Client: The target is a DUF3006 domain-containing protein from an unclassified Sporosarcina: MQRVVTGYIDRIEEERFAVLLVKDTGEEFITDVTALPESAREGVYLTITLTDGEITQLVIDRQETEVMEQKIEEQLKKIKSRSKGSRFKRG

The starting nanobody, numbered sequentially along its chain, is: QVQLQESGGGLVQAGGSLTLSCAVSGLTLSTGTMGWFRQAPGKEREFVAAIRWSSGSTYYTDSVKGRFTISRDNAKNTVFLQMNSLKPEDTAVYYCAAARAIIVGAYAYEKFYNYWGQGTQVTVSS

This is the structural model for those sequences.
């Protein structure tokens, strides 16, 4: 059976294994980084195609990645509009 | 809260058969990966077999291929390891392990298994 889900690269372990999290279900996949599309890195969203429990396609979801980047930028603007701590790293 | 309980270990003669069971409680096994590992005296723990719960896809270390079969029973929330044609070098403590992740290509890597049983001894006499 084929499933198509949206997920993201949560982290890369030991420069070899990518941990993927599915957006809607919270499912975790652990796969070799060589299976990742070119330019994929931590925080990038992917369209993940599964056939019989195997990953058969991983494609960067540029639209979802951009949506999430915009949401993060908006949250940072809200944080910076509070003057305390916005210029320095320590809270 | 999550518990893995192995059973079925024991003493068996070379050439014999044994079935290990691993009952899982506190974890819904609709997805994820189950594995069997073993540790012989004085050796590092090594991967034996894994099964992805949803697809039923299986993986085996080379030394057990054709002799061992991992399987699952969805209704009983249980994973099995059928061991045939046992050899003295199969003597070890066998551990059941569970990962919440669907492991695709890293099934032998212990750090990706979140839960572990206490182990069951398998002794194969010559």
């Amino acid at each position: 059976m084929q499933r198509v889900v949206t997920g993201y690269i949560d982290r890369i372990e030991e420069e070899r294994f990518a941990v993927l999290l599915v957006k809607d279900t919270g499912e975790e996949f652990i796969t070799d980084v060589t299976a990742l599309p070119e330019s994929a890195r931590e925080g990038v969203y992917l369209t993940i195609t599964l056939t019989d429990g195997e990953i058969t396609q991983l494609v960067i979801d540029r639209q979802e990645t951009e949506v999430m980047e915009q949401k993060i930028e908006e949250q940072l603007k809200k944080i910076k509009s509070r003057s305390k701590g916005s210029r320095f790293k320590r809270g | 809260q999550v518990q893995l309980q192995e059973s079925g270990g024991g003493l068996v003669q070379a050439g014999g058969s044994l079935t290990l069971s691993c009952a899982v409680s506190g974890l819904t096994l609709s997805t994820g990966t189950m594995g069997w590992f073993r540790q012989a005296p004085g050796k590092e723990r090594e991967f034996v077999a894994a099964i992805r719960w949803s697809s039923g896809s299986t993986y085996y270390t080379d030394s057990v291929k054709g002799r061992f079969t991992i399987s699952r029973d969805n209704a009983k929330n249980t994973v099995f390891l059928q061991m045939n044609s046992l050899k003295p070098e199969d003597t070890a403590v066998y551990y059941c392990a569970a990962a919440r992740a669907i492991i695709v290509g890293a099934y032998a890597y212990e750090k990706f298994y979140n839960y572990w049983g206490q182990g069951t001894q398998v002794t194969v006499s010559s």

Consultant: All the structures and binding effects I describe are computed predictions rather than measurements.

Client: The first trial is A101N, in the binder's CDR3 loop. How does it fare?

Consultant: It ranks lower than the starting design, so A101 stays. Neither version can be placed reliably on the target, so contacts cannot explain the difference.

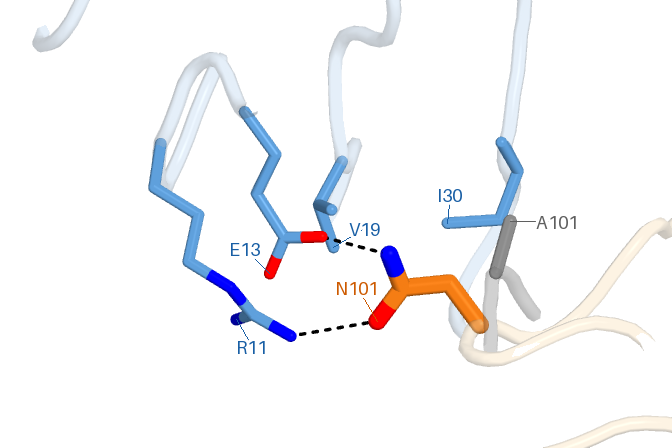
A101N near target R11, E13, V19 and I30, with the old binder laid onto the new pose, the old side chain gray, the new one orange and target residues blue. Each close-up shows one of several predicted models, with close polar atoms joined by dashes; only those that persist from model to model count as bonds in the text.

Client: What about R52H, in CDR2?

Consultant: Predicted binding is improved, making this the best design so far. The arginine version has no dependable pose, and the smaller, mostly neutral histidine makes no consistent contact with the target, so the source of the gain is unclear.

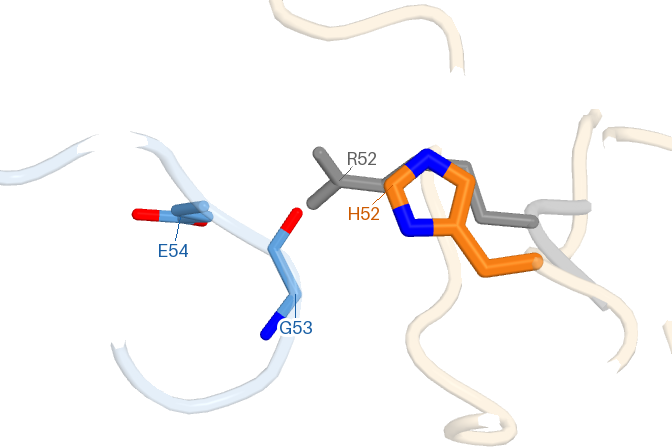
R52H shown with target G53 and E54.

Client: And if that histidine becomes isoleucine, H52I?

Consultant: The predicted effect is negative, and H52 is kept. Where histidine has no stable contact, isoleucine just grazes target E54. A purely hydrocarbon side chain may be a poorer neighbor for a carboxylate than a ring that can hydrogen-bond, though so faint a contact is thin evidence.

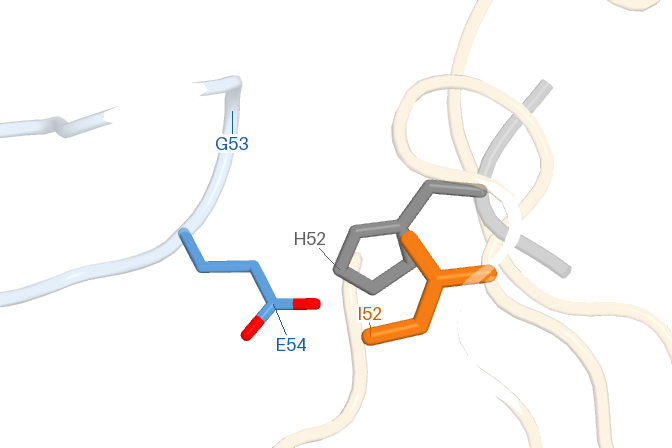
H52I shown with target G53 and E54.

Client: Back in CDR3, what does V104T do?

Consultant: Predicted binding is essentially unchanged, so valine stays. Both residues form a backbone-to-backbone hydrogen bond with target I30. Threonine, similar in shape but carrying a hydroxyl, adds hydrogen bonds to the I30 backbone and to target T31. These may only repay the cost of taking that hydroxyl out of water.

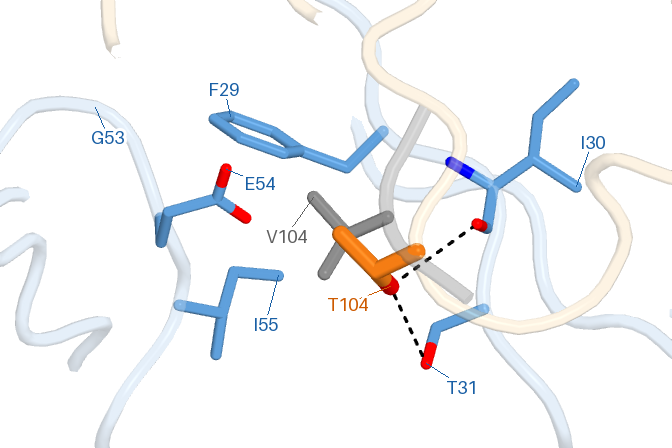
V104T among target F29, I30, T31, E54 and I55.

Client: The binder has its own T31, in CDR1. How does T31D compare?

Consultant: It scores below the best design so far and is dropped. The threonine lightly brushes target E27, whereas with aspartate the binder no longer has a reliable pose. Repulsion between the new negative charge and E27 is a plausible cause.

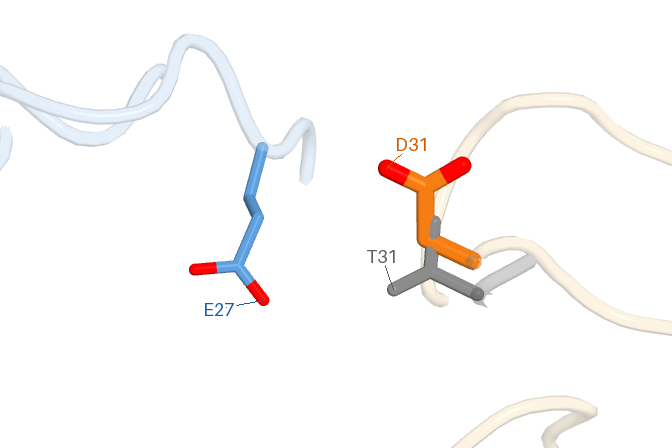
Binder mutation T31D shown with target E27.

Client: The next trial combines I102V and Y109R, both in CDR3. What happens?

Consultant: The pair ranks far higher, and both mutations are carried forward. V102 does what isoleucine does, hydrogen-bonding backbone to backbone with target E28 and I30 and resting against target F29. This is how a loop can pair with the edge of a strand.

At binder position 109, tyrosine hydrogen-bonds to target R16 and lies against target F17. Arginine keeps the F17 contact and forms a salt bridge with target E14, although it also sits near the like charge of R16. Elsewhere, binder H52 now meets target E54, and binder A101 meets target F29. The salt bridge is a tempting explanation, but this trial alone cannot divide the credit.

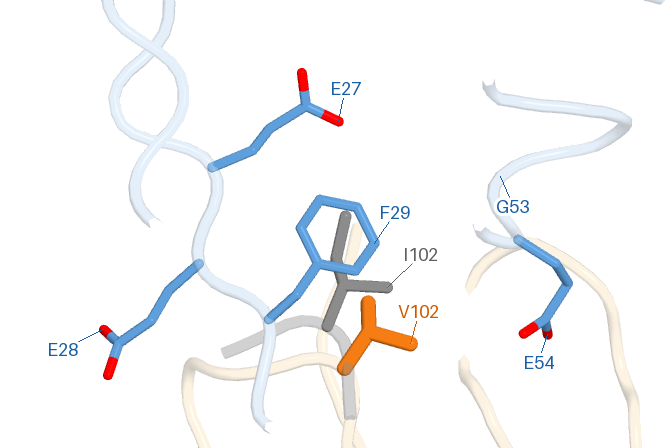
I102V shown with target E27, E28, F29, G53 and E54.

Client: What about glutamine at binder position 104, V104Q?

Consultant: It is predicted to strengthen binding and joins the best design so far. The backbone bond with target I30 persists. Valine's contact with target T31 gives way to packing against target E54 and I55, plus a hydrogen bond to the I55 backbone. Binder F112 also gains contact with target E13. Glutamine's length probably lets its amide reach a partner that the shorter threonine cannot.

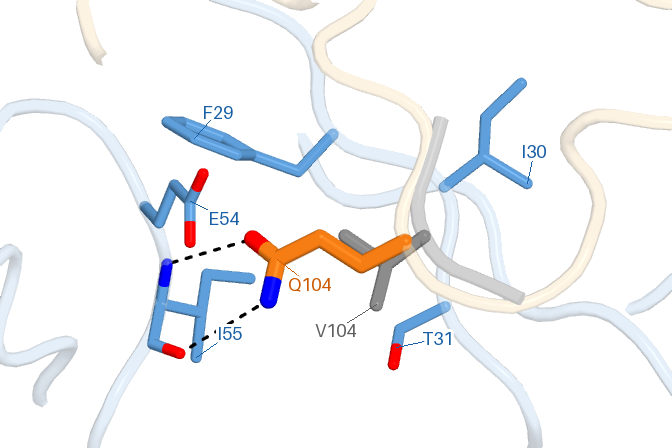
V104Q among target F29, I30, T31, E54 and I55.

Client: How does the neighboring mutation I103S do?

Consultant: Predicted binding is sharply reduced, so I103 remains. Isoleucine makes only glancing contact with target I30, yet with serine the complex cannot be modelled with confidence. That small contact hardly explains so large a loss. The hydrophobic bulk may help hold CDR3 in shape.

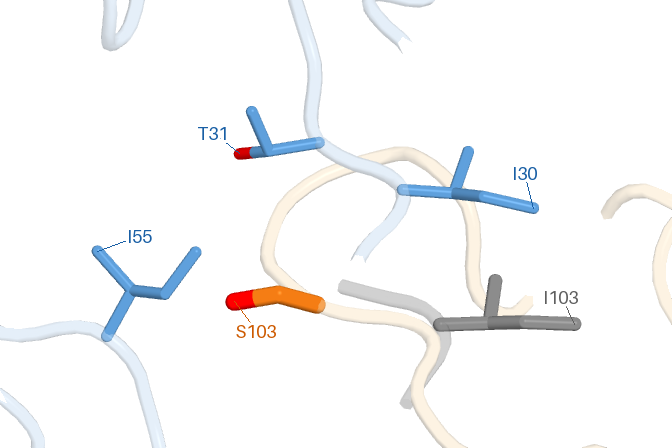
I103S shown with target I30, T31 and I55.

Client: And Y59F, in CDR2?

Consultant: It ranks about level and is not adopted. Tyrosine only skims target E54, and phenylalanine, lacking the hydroxyl, has no persistent target contact. That hydroxyl seems to contribute little.

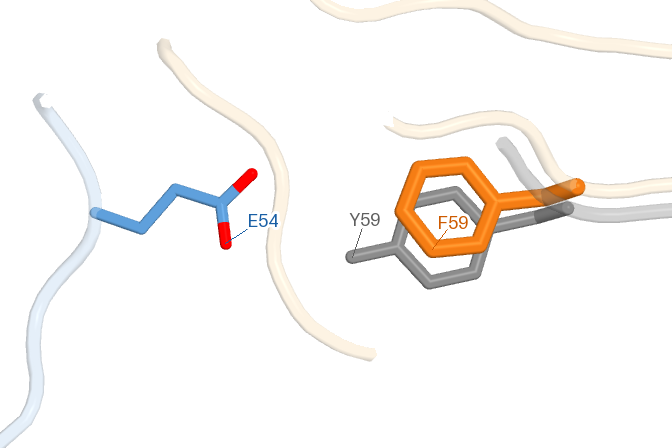
Y59F shown with target E54.

Client: What does a lysine in CDR3 do, with V102K?

Consultant: The predicted effect is strongly negative, and V102 stays. Lysine retains the backbone bonds with target E28 and I30 and the packing against F29. It adds contact with target G53 and E54 and a hydrogen bond to the G53 backbone, while binder T31 settles against target E27. These contacts do not account for the loss. One possibility is that confining a charged group beside F29 costs more in lost hydration than the new interactions return.

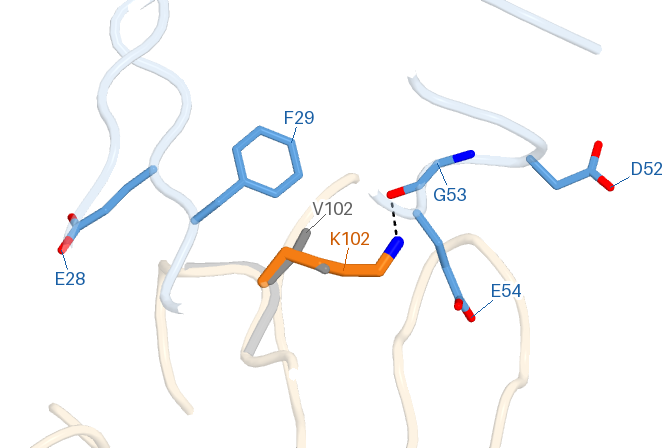
V102K among target E28, F29, D52, G53 and E54.

Client: Returning to binder position 103, what about I103V?

Consultant: It ranks lower, so isoleucine is retained. Valine actually sits more snugly against target I30, so contact with the target does not explain the drop. Losing a methylene group hurts, and going to small, polar serine hurts much more, which suggests that this position needs hydrophobic volume.

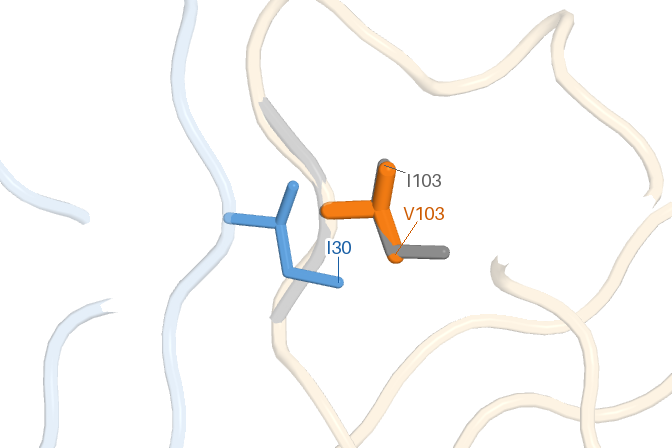
I103V shown with target I30.

Client: How does S54D, in the binder's CDR2, turn out?

Consultant: The predicted effect is neutral, and serine stays. Either residue makes only marginal contact with target D52 and G53. The position may be exposed enough for water to screen the added charge.

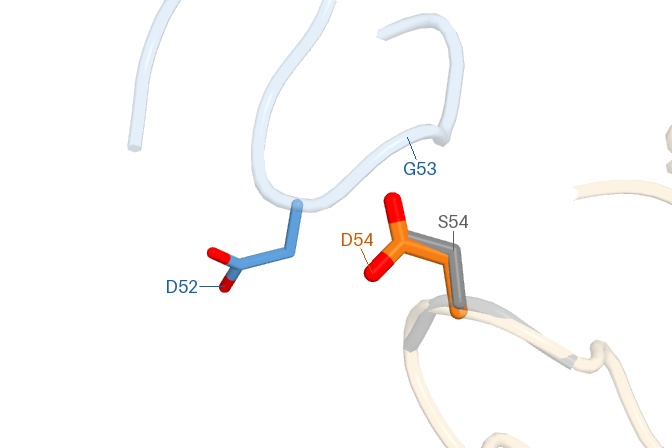
Binder mutation S54D shown with target D52 and G53.

Client: What happens with A106L, in CDR3?

Consultant: It scores about the same as the best design so far and is left out. Alanine rests against target F17, while leucine only brushes target R16, F17 and D32. Binder R100 gains a salt bridge with target E28 and binder K111 gains contact with F17, but binder R109 loses its packing against F17, as does binder F112 against target E13. The gains and losses appear to cancel.

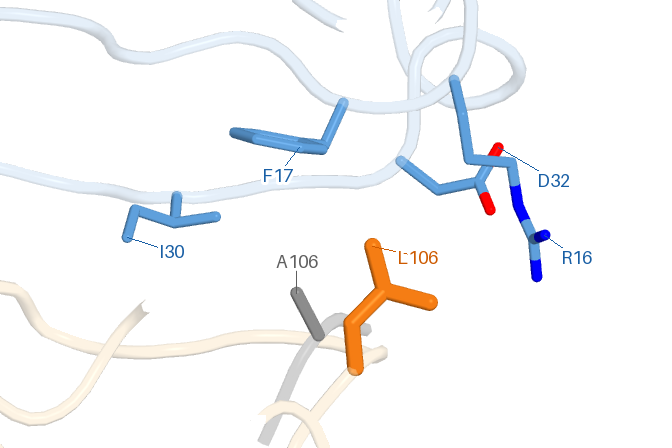
A106L among target R16, F17, I30 and D32.

Client: And A101G, in the same loop?

Consultant: It is predicted to weaken binding greatly, so A101 is kept. Alanine nestles against target E28, F29 and I30, whereas glycine scarcely reaches E28 and F29. A new hydrogen bond from binder T31 to target E27 does not make up for it. The methyl group probably fills a tight space and steadies the backbone, which could also fit the earlier result with the larger asparagine.

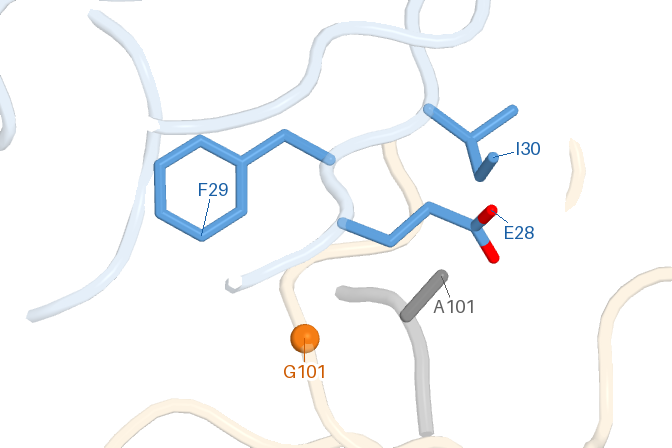
A101G shown with target E28, F29 and I30.

Client: What about the same substitution further along, A106G?

Consultant: The predicted effect is positive, and the mutation is carried forward. Glycine gives up most of alanine's contact with target F17, but binder I103 now packs against target I30, and binder G105 forms a backbone-to-backbone hydrogen bond with that residue. Glycine's flexibility may let the loop lie closer along the strand than alanine or leucine allows.

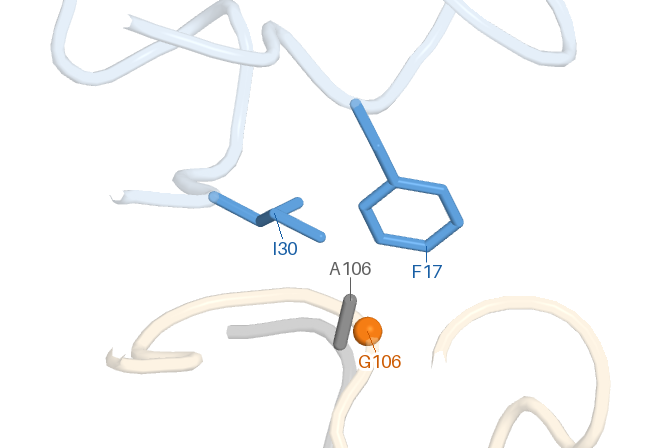
A106G shown with target F17 and I30.

Client: What does restoring isoleucine with V102I do?

Consultant: Predicted binding is about unchanged, so valine stays. Both residues keep the backbone bonds with target E28 and I30 and lean on target F29, though with isoleucine binder A101 loses its F29 contact. This suggests that Y109R supplies most of the gain in the earlier paired trial, with the caveat that the loop now differs at other positions.

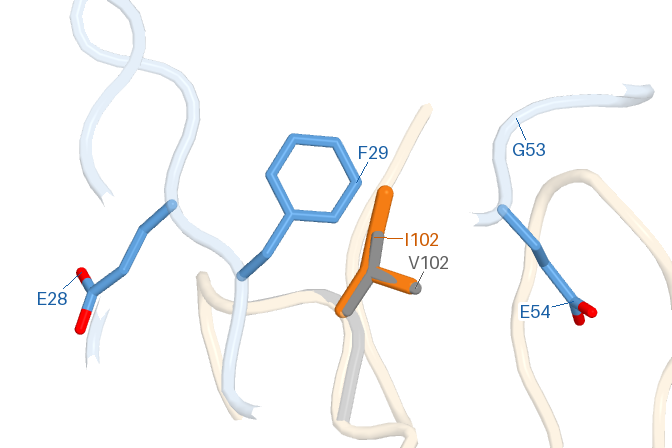
V102I shown with target E28, F29, G53 and E54.

Client: Which design is best overall?

Consultant: The one carrying R52H, I102V, V104Q, A106G and Y109R. It ranks far higher than the start, and its interface is predicted with confidence. Its sequence is: QVQLQESGGGLVQAGGSLTLSCAVSGLTLSTGTMGWFRQAPGKEREFVAAIHWSSGSTYYTDSVKGRFTISRDNAKNTVFLQMNSLKPEDTAVYYCAAARAVIQGGYAREKFYNYWGQGTQVTVSS

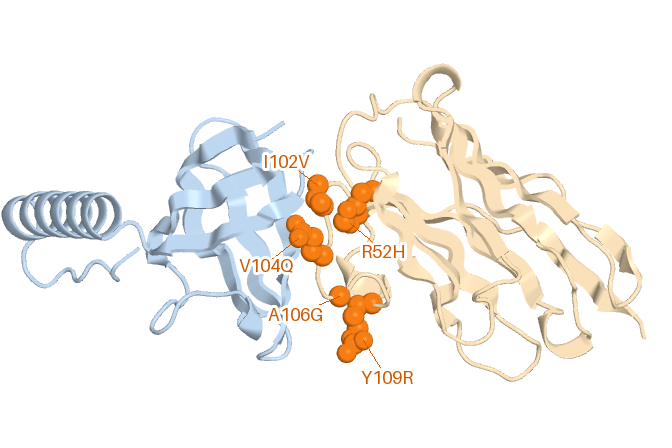
The whole final complex, with the target pale blue, the binder pale orange and the side chains that differ from the start as orange spheres.

Client: So what does this target want from a binder?

Consultant: The predictions favor a CDR3 that runs along the target strand from E28 to I30, with backbone hydrogen bonds from binder positions 102, 104 and 105. They prefer alanine at 101, valine or isoleucine at 102 against target F29, and isoleucine at 103 against target I30. Glutamine at 104 reaches the backbone of target I55, and glycine at 106 seems to help the loop settle.

In the final model, binder R109 forms a salt bridge with target E14, binder K111 pairs with target E13 and E14, and binder F112 covers target E13, F17 and I30. In CDR2, the polar H52, S55 and S57 hydrogen-bond to target E54. Of these binder positions, only 52 and 109 are varied in the trials, so the roles of the others rest on modelled contacts alone.

The predictions disfavor glycine or asparagine at binder position 101, lysine at 102, serine or valine at 103, isoleucine or arginine at 52, and aspartate at 31 near target E27. They appear to favor well-fitted nonpolar side chains at 101 to 103, with positive charge directed toward target E13 and E14, over simply adding contacts.